# Fitting a nanobody to a T9SS type A sorting domain from Coprobacter

This site poses a problem of mixed chemistry. Its strands expose aromatic and aliphatic side chains next to charged ones, and its loops add polar side chains and backbone groups. A binder has to cover the greasy parts without stranding polar groups that would otherwise face water.

The target was a T9SS type A sorting domain-containing protein from Coprobacter, possibly just one domain of it: MALGLISAFNSFFTSDTKIRYTLSEDVVNANLYIYNMQGTQIKNISGLSGGAGVITINGRELKAGMYIYTLIADGKEVDTKRMILTD

The starting binder was this nanobody (VHH): EVQLQASGGGFVQPGGSLRLSCAASGATSIPIMTGWFRQAPGKEREFVSAIIGSSGGSHYYADSVKGRFTISRDNSKNTVYLQMNSLRAEDTATYYCAWRFVTSSGPAELYWGQGTQVTVSS

In silico complex, binder last:
């Protein structure tokens, strides 16, 4: 069973957004997808594997605003959350 | 193939209430997102509210509607609702529902319903 914990936080000084996740050890493939609120896929971060990890999104890569991010592991949704990016 | 039917729009005086419904047919799984968007003439479509996550999820609202609108979902009926209270003239718009499912190749594009008109005027 795939388990994931997605949390996101933003660094004031670097404007980077860090997304923490945990997947069960038996996960083979996982992706993080990011969508704007109009439903457009903005990013597909592939190659995530089982265990814990952190994804860093450079602050200049995405405009300020509201986004949806979803963690998919081995074809199944693990977690889906909203994040707000600020300037 | 999934089809979304939005309904419940109408004419209402400022301060009034409406309840929108969006029923899905043909769905074989629980969506990872169900949401409401609106578009007034001459403006871009804007986010109103969404339920995020298949497990019953978190509820989110645009700042302009927070405290006045409530989103809810009934999985047994494949239906999402938007209860709109304390309506204002600026809430006048065509309201659209949108759902996203996960497929074997990842998250699908949004399925959009037909719009339902909400008009708030005295």
């Amino acid at each position: 069973m795939a388990l994931g914990l997605i949390s996101a936080f933003n660094s004031f000084f670097t404007s980077d957004t860090k997304i923490r996740y945990t997947l069960s050890e038996d996960v083979v493939n996982a992706n993080l997808y990011i969508y704007n609120m109009q439903g457009t896929q903005i990013k597909n971060i592939s190659g995530l594997s089982g265990g814990a990890g952190v994804i860093t999104i450079n602050g200049r890569e995405l405009k300020a605003g509201m986004y949806i991010y979803t963690l998919i592991a081995d074809g199944k949704e693990v977690d889906t959350k909203r994040m707000i990016l600020t300037d | 193939e999934v089809q979304l039917q939005a309904s419940g729009g109408g004419f209402v005086q400022p301060g009034g209430s409406l309840r929108l419904s969006c029923a899905a047919s043909g769905a074989t799984s629980i969506p990872i997102m169900t949401g409401w968007f609106r578009q007034a003439p001459g403006k871009e479509r804007e986010f109103v509210s969404a339920i995020i996550g298949s497990s019953g999820g978190s509820h989110y609202y645009a700042d302009s509607v927070k405290g006045r609108f409530t989103i809810s979902r009934d999985n047994s009926k494949n239906t999402v609702y938007l209860q709109m209270n304390s309506l204002r003239a600026e809430d006048t718009a065509t309201y659209y529902c949108a759902w996203r499912f996960v497929t074997s190749s990842g998250p699908a594009e949004l399925y959009w319903g037909q719009g339902t008109q909400v008009t708030v005027s005295s």

All structures and binding outcomes here were computed from models of the interface, and none was measured. Numbering is sequential along each chain and follows no antibody scheme. Each design was built on and compared with the template, meaning the best design up to that point.

## CDR3 and CDR2 across the target's face

With Leu110 to Asp in CDR3, the binder was expected to bind much less tightly. Leu110 had rested against target Gly39, and the mutant could not be placed reliably. Glycine offers no side chain to pair with a carboxylate, so the cost may have come from shielding an unpartnered charge from water.

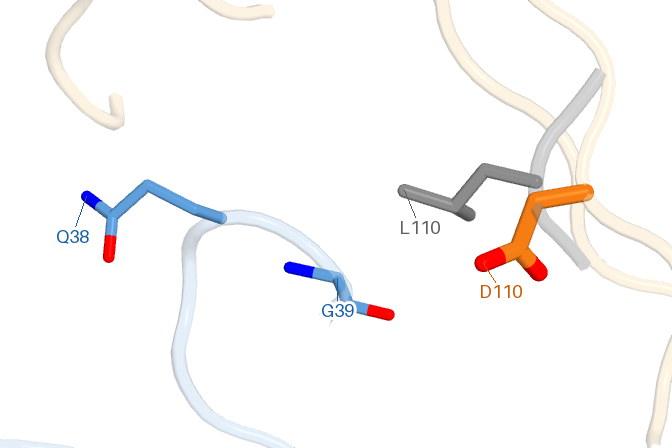
Leu110 to Asp, overlaid on the template's pose near target Gln38 and Gly39, with the old side chain gray, the new one orange and target residues blue. Dashes in these pictures mark polar contacts in a single prediction; some don't hold up in repeat predictions, and the text doesn't count them.

The predicted effect of Arg100 to Lys, also in CDR3, was strongly detrimental. Arg100 had lain against target Tyr35 and hydrogen-bonded to the backbone of target Gly39; with lysine, the pose became uncertain. Since the charge was preserved, what mattered was probably arginine's reach and its flat guanidinium group, which suits both aromatic rings and backbone carbonyls.

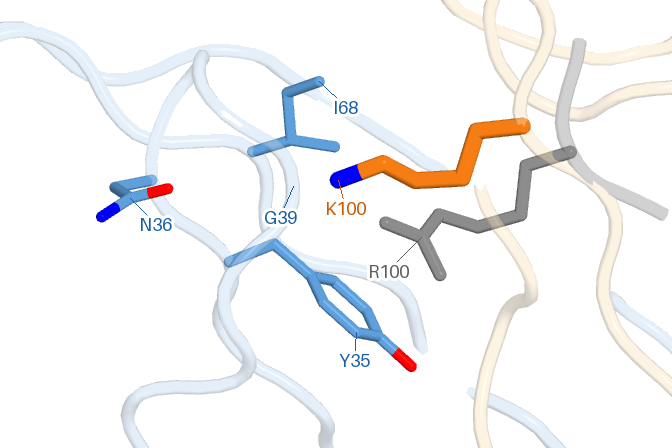
Arg100 to Lys, with target Tyr35, Asn36, Gly39 and Ile68.

Given Gly53 to Ser in CDR2 and Pro107 to Met in CDR3, the binder was predicted to bind worse. Gly53 had only grazed target Glu77 and Thr80, while Pro107 had nestled against target Tyr33, Tyr35 and Ile72. No dependable pose emerged. Proline stiffens a loop and sits well on aromatic rings, but either mutation could have been responsible.

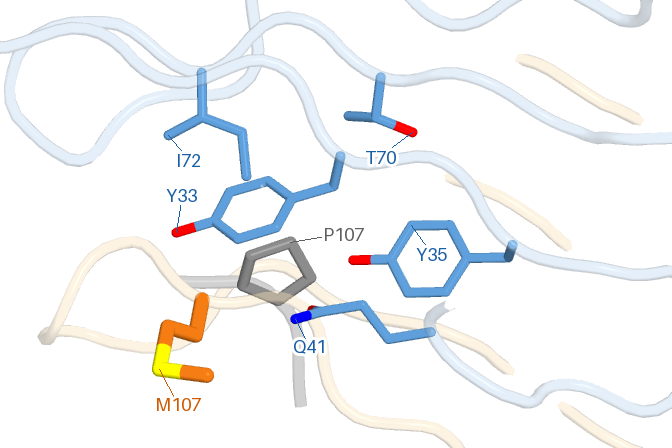
Pro107 to Met, with target Tyr33, Tyr35, Gln41, Thr70 and Ile72.

When Gly53 to Asp was modeled alone, the complex was greatly destabilized. The glycine's light contact with target Glu77 and Thr80 gave way to an unresolved binding mode. Aspartate may have crowded a tight spot while also bringing a negative charge near the target's glutamate.

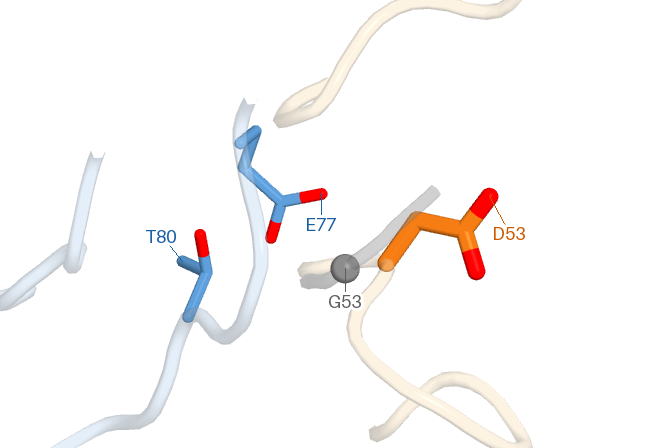
Gly53 to Asp, with target Glu77 and Thr80.

With Thr103 to Ser in CDR3, the binder was expected to bind less tightly. Thr103 had just brushed target Gly75, yet removing its methyl group left the model unsure of the pose. So faint a contact does not explain the result; the loop's own shape may have changed.

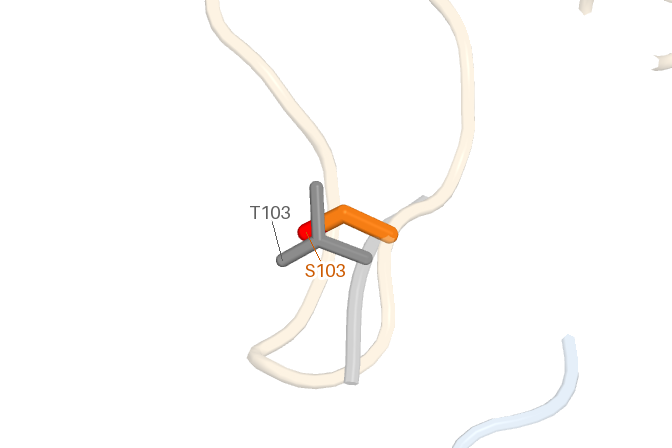
Thr103 to Ser, with no target residue close enough to draw.

The computed effect of Arg100 to Val was detrimental, and the nanobody's placement was again unclear. Valine is too short to reproduce arginine's contact with target Tyr35, and its side chain cannot hydrogen-bond to target Gly39. Lysine had cost even more, which suggested that positive charge alone was not what this position needed.

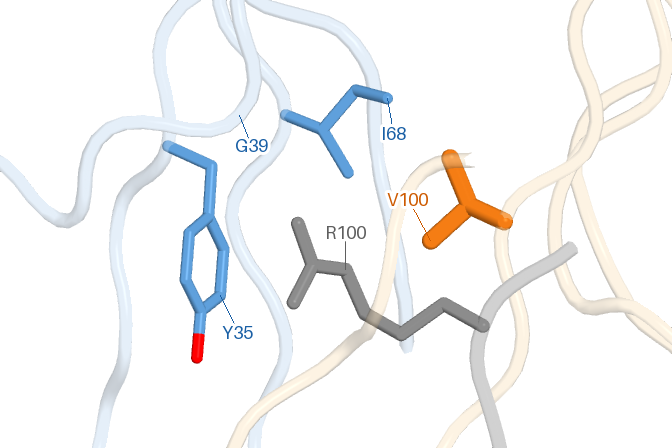
Arg100 to Val, with target Tyr35, Gly39 and Ile68.

Given Ile52 to Ser in CDR2, the binder was predicted to bind far worse. Ile52 had covered target Ile68, Thr80 and Lys81, and the serine design yielded no trustworthy pose. Such a small side chain probably left too little bulk against the target's strands.

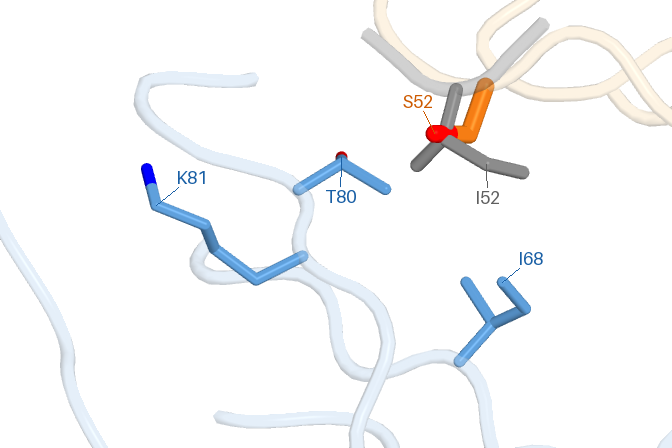
Ile52 to Ser, with target Ile68, Thr80 and Lys81.

## CDR1 and the neighboring loops

When Met33 to Phe was modeled in CDR1, the complex was stabilized. Neither side chain made a lasting contact with the target, so the contacts do not account for the gain. The rigid ring may have supported the binder's own loops. This design became the template.

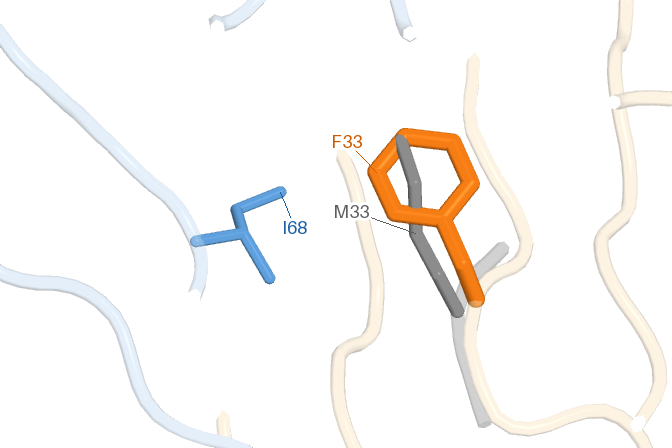
Met33 to Phe, with target Ile68.

With Ser54 to Val in CDR2 and Leu110 to Val in CDR3, the binder was expected to bind much less tightly. Ser54 had hydrogen-bonded to target Glu77, and Leu110 had leaned on target Gly39. The double mutant had no well-defined pose. It lacked both a hydroxyl and some hydrophobic reach, and those costs could not be separated.

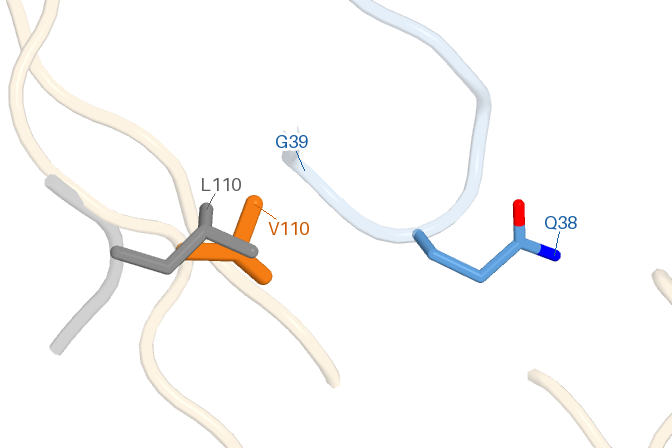
Leu110 to Val, with target Gln38 and Gly39.

The predicted effect of Ser54 to Arg was detrimental. Arginine next to glutamate looks attractive on paper, but here it merely lay against target Glu77, with no salt bridge to replace serine's hydrogen bond. A short donor apparently suited the spacing better than a long, flexible cation.

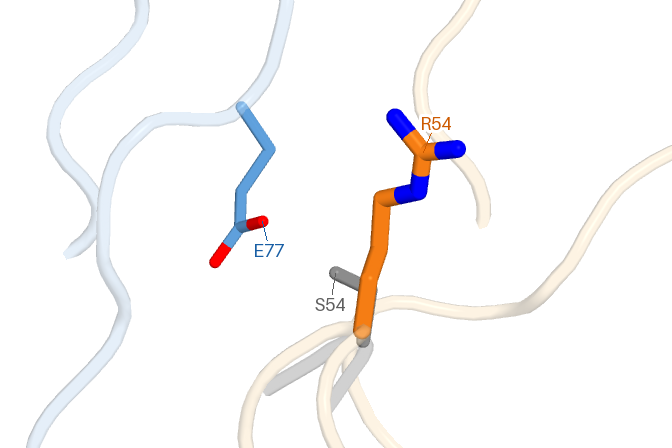
Ser54 to Arg, with target Glu77.

Given Gly53 to Ile, the binder was predicted to bind worse. Isoleucine lost the glycine's glancing contacts and found no steady partner. In the framework, the backbone of Arg45 gained a hydrogen bond to target Gln38 and Phe47 reached target Met66, but these did not compensate. Together with the aspartate result, this suggested that position 53 needed glycine's small size or backbone freedom.

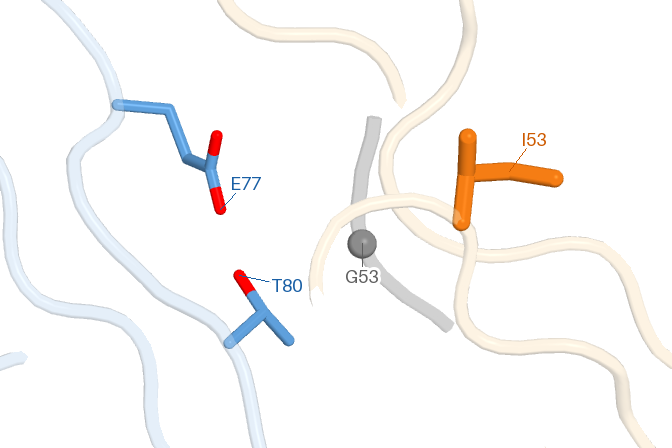
Gly53 to Ile, with target Glu77 and Thr80.

When Thr103 to Leu was modeled, the complex was essentially unaffected, and the template was kept. Leucine gave up the faint touch on target Gly75 and made no regular contact of its own. Because leucine was tolerated and serine was not, some nonpolar bulk may matter more here than the hydroxyl.

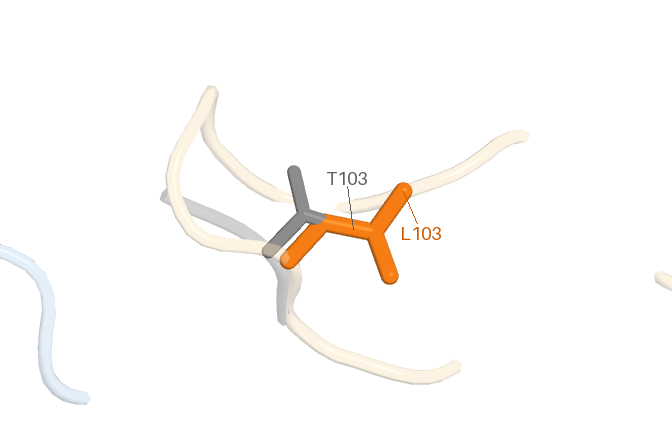
Thr103 to Leu, with no target residue within drawing range.

## CDR2 between the target's Met37 loop and Arg82

With Ile52 to His, the binder was expected to bind more tightly. Histidine kept the contact with target Ile68 but left Thr80 and Lys81 for target Met37, lying against it and hydrogen-bonding to its backbone. An imidazole can supply both bulk and a directional polar bond, which plausibly suited this junction of strand and loop.

The pose shifted as well. The binder's Phe33 now met target Gln38 and Gly39, and Phe47 moved from target Met37 to Gln38. Tyr60 lost target Arg82, and Pro107 lost target Tyr35. This design became the template.

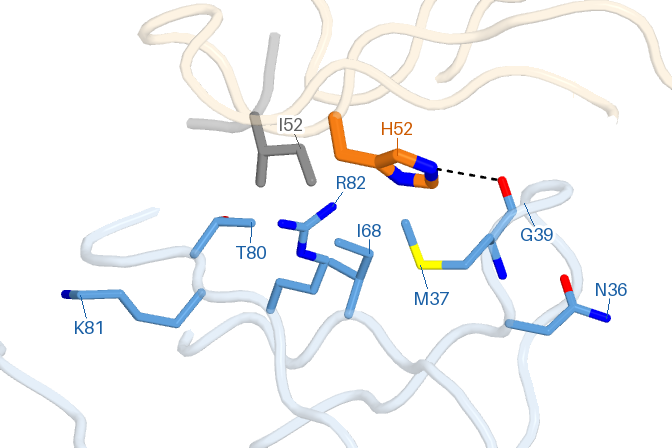
Ile52 to His, with target Asn36, Met37, Gly39, Ile68, Thr80, Lys81 and Arg82.

The computed effect of Ser58 to Asp in CDR2 plus Ser104 to Tyr in CDR3 was favorable. Ser58 had only skimmed target Ile68 and Arg82, whereas Asp58 settled against Arg82 and formed a salt bridge. Position 104 stayed at the fringe of target Gly75. The charge pair was the more obvious explanation, though neither mutation was tested alone. Both were carried into the template.

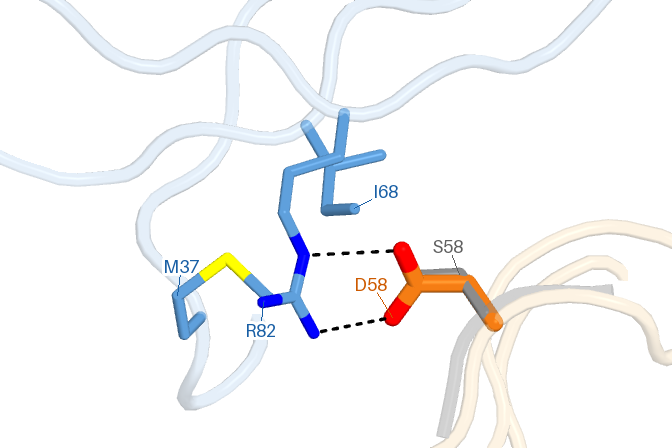
Ser58 to Asp, with target Met37, Ile68 and Arg82.

Given the reversions His52 to Ile and Asp58 to Ser, the binder was predicted to bind far worse. Ile52 lay against target Thr80, Lys81 and Arg82 without the bond to target Met37, and Ser58 lost the salt bridge. The pose shifted: Phe33 traded target Gln38 and Gly39 for Ile68, Phe47 returned to target Met37, and Tyr60 to target Arg82. Tyr104 was still present, so it evidently could not make up for the paired loss.

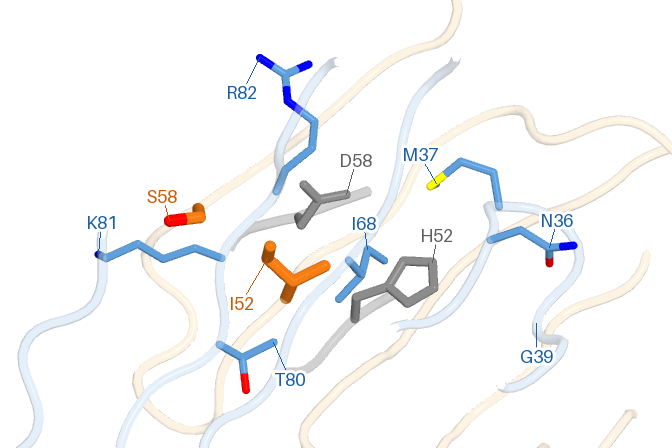
His52 to Ile and Asp58 to Ser, with target Asn36, Met37, Gly39, Ile68, Thr80, Lys81 and Arg82.

When Phe33 to Gly and Asp58 to Ser were modeled together, the complex was greatly destabilized, and no credible pose remained. The binder had given up both the ring covering target Gln38 and Gly39 and the carboxylate paired with target Arg82. Their individual shares of the loss were unknown.

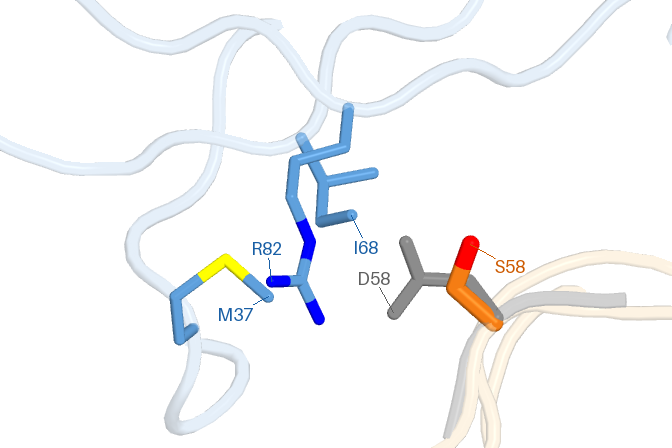
Asp58 to Ser, overlaid on the template's pose near target Met37, Ile68 and Arg82.

## CDR1 and CDR3 around the target's tyrosines

With Leu110 to Lys, the binder was expected to bind much less tightly. In this template Leu110 had no persistent target contact, and lysine only just reached target Gly39, yet the pose moved. Ile32 in CDR1 left target Glu77 for target Tyr33 and Tyr35, adding a backbone hydrogen bond to the latter. Arg100 lost target Tyr35, and Pro107 lost target Tyr33. With both charges faring poorly, leucine may have been helping to organize CDR3.

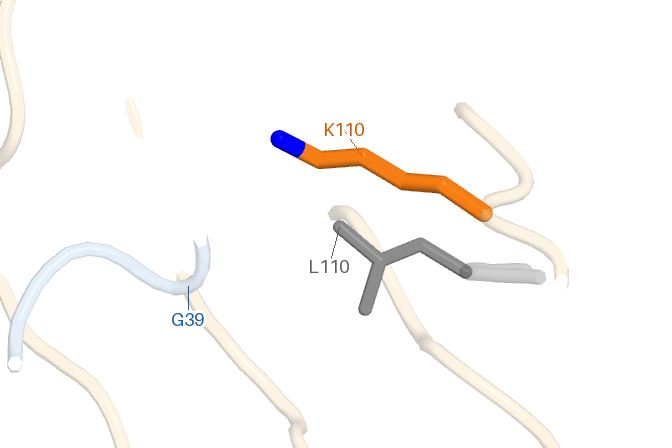
Leu110 to Lys, with target Gly39.

The predicted effect of Phe33 to His plus Pro107 to His was strongly detrimental. Position 33 moved from target Gln38 and Gly39 to target Tyr35 and Ile68. His107 hydrogen-bonded to target Tyr33 in place of proline's packing against Tyr33 and Ile72. The pose shifted, and Tyr60 lost target Met66. The new bond apparently did not repay the disturbed packing, although neither histidine could be singled out.

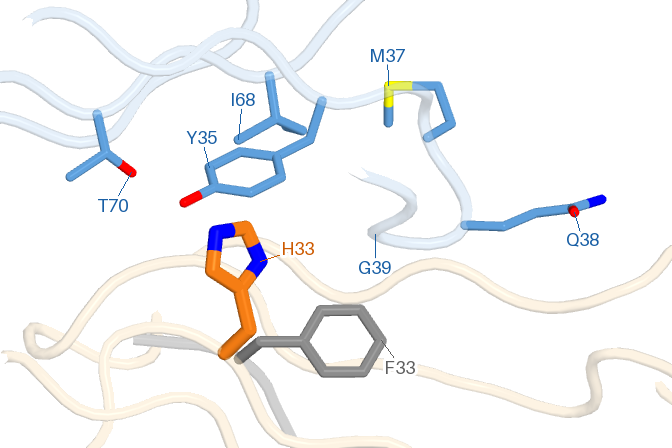
Phe33 to His, with target Tyr35, Met37, Gln38, Gly39, Ile68 and Thr70.

## What this target wants from a binder

The best design carried Met33 to Phe, Ile52 to His, Ser58 to Asp and Ser104 to Tyr. It had a confidently modeled interface and was predicted to bind far better than the starting nanobody.

Its sequence was: EVQLQASGGGFVQPGGSLRLSCAASGATSIPIFTGWFRQAPGKEREFVSAIHGSSGGDHYYADSVKGRFTISRDNSKNTVYLQMNSLRAEDTATYYCAWRFVTYSGPAELYWGQGTQVTVSS

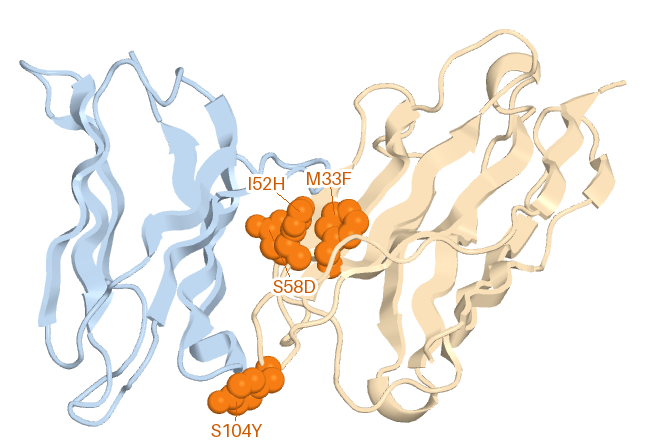
The whole final complex, with the target pale blue, the binder pale orange and side chains that differ from the start as orange spheres.

The predictions favored a binder that satisfied the backbone of the target's loop: His52 bonded to target Met37 while covering target Ile68, and Arg100 bonded to target Gly39 while lying against target Tyr35. For the target's charges, they favored short partners, with Ser54 at Glu77 and Asp58 at Arg82, although the aspartate's contribution was never isolated.

Aromatic and nonpolar side chains completed the modeled interface. Phe33 and Phe47 covered target Gln38, Tyr60 met target Met37 and Met66, and Ile32 lay beside target Glu77. Val102 and Pro107 shared target Ile72, with the proline also against target Tyr33.

The predictions argued against replacing Gly53 or Arg100, shrinking position 52 or 103 to serine, putting arginine at 54, or placing either charge at 110. They also favored keeping Pro107, though it was only ever changed alongside another residue.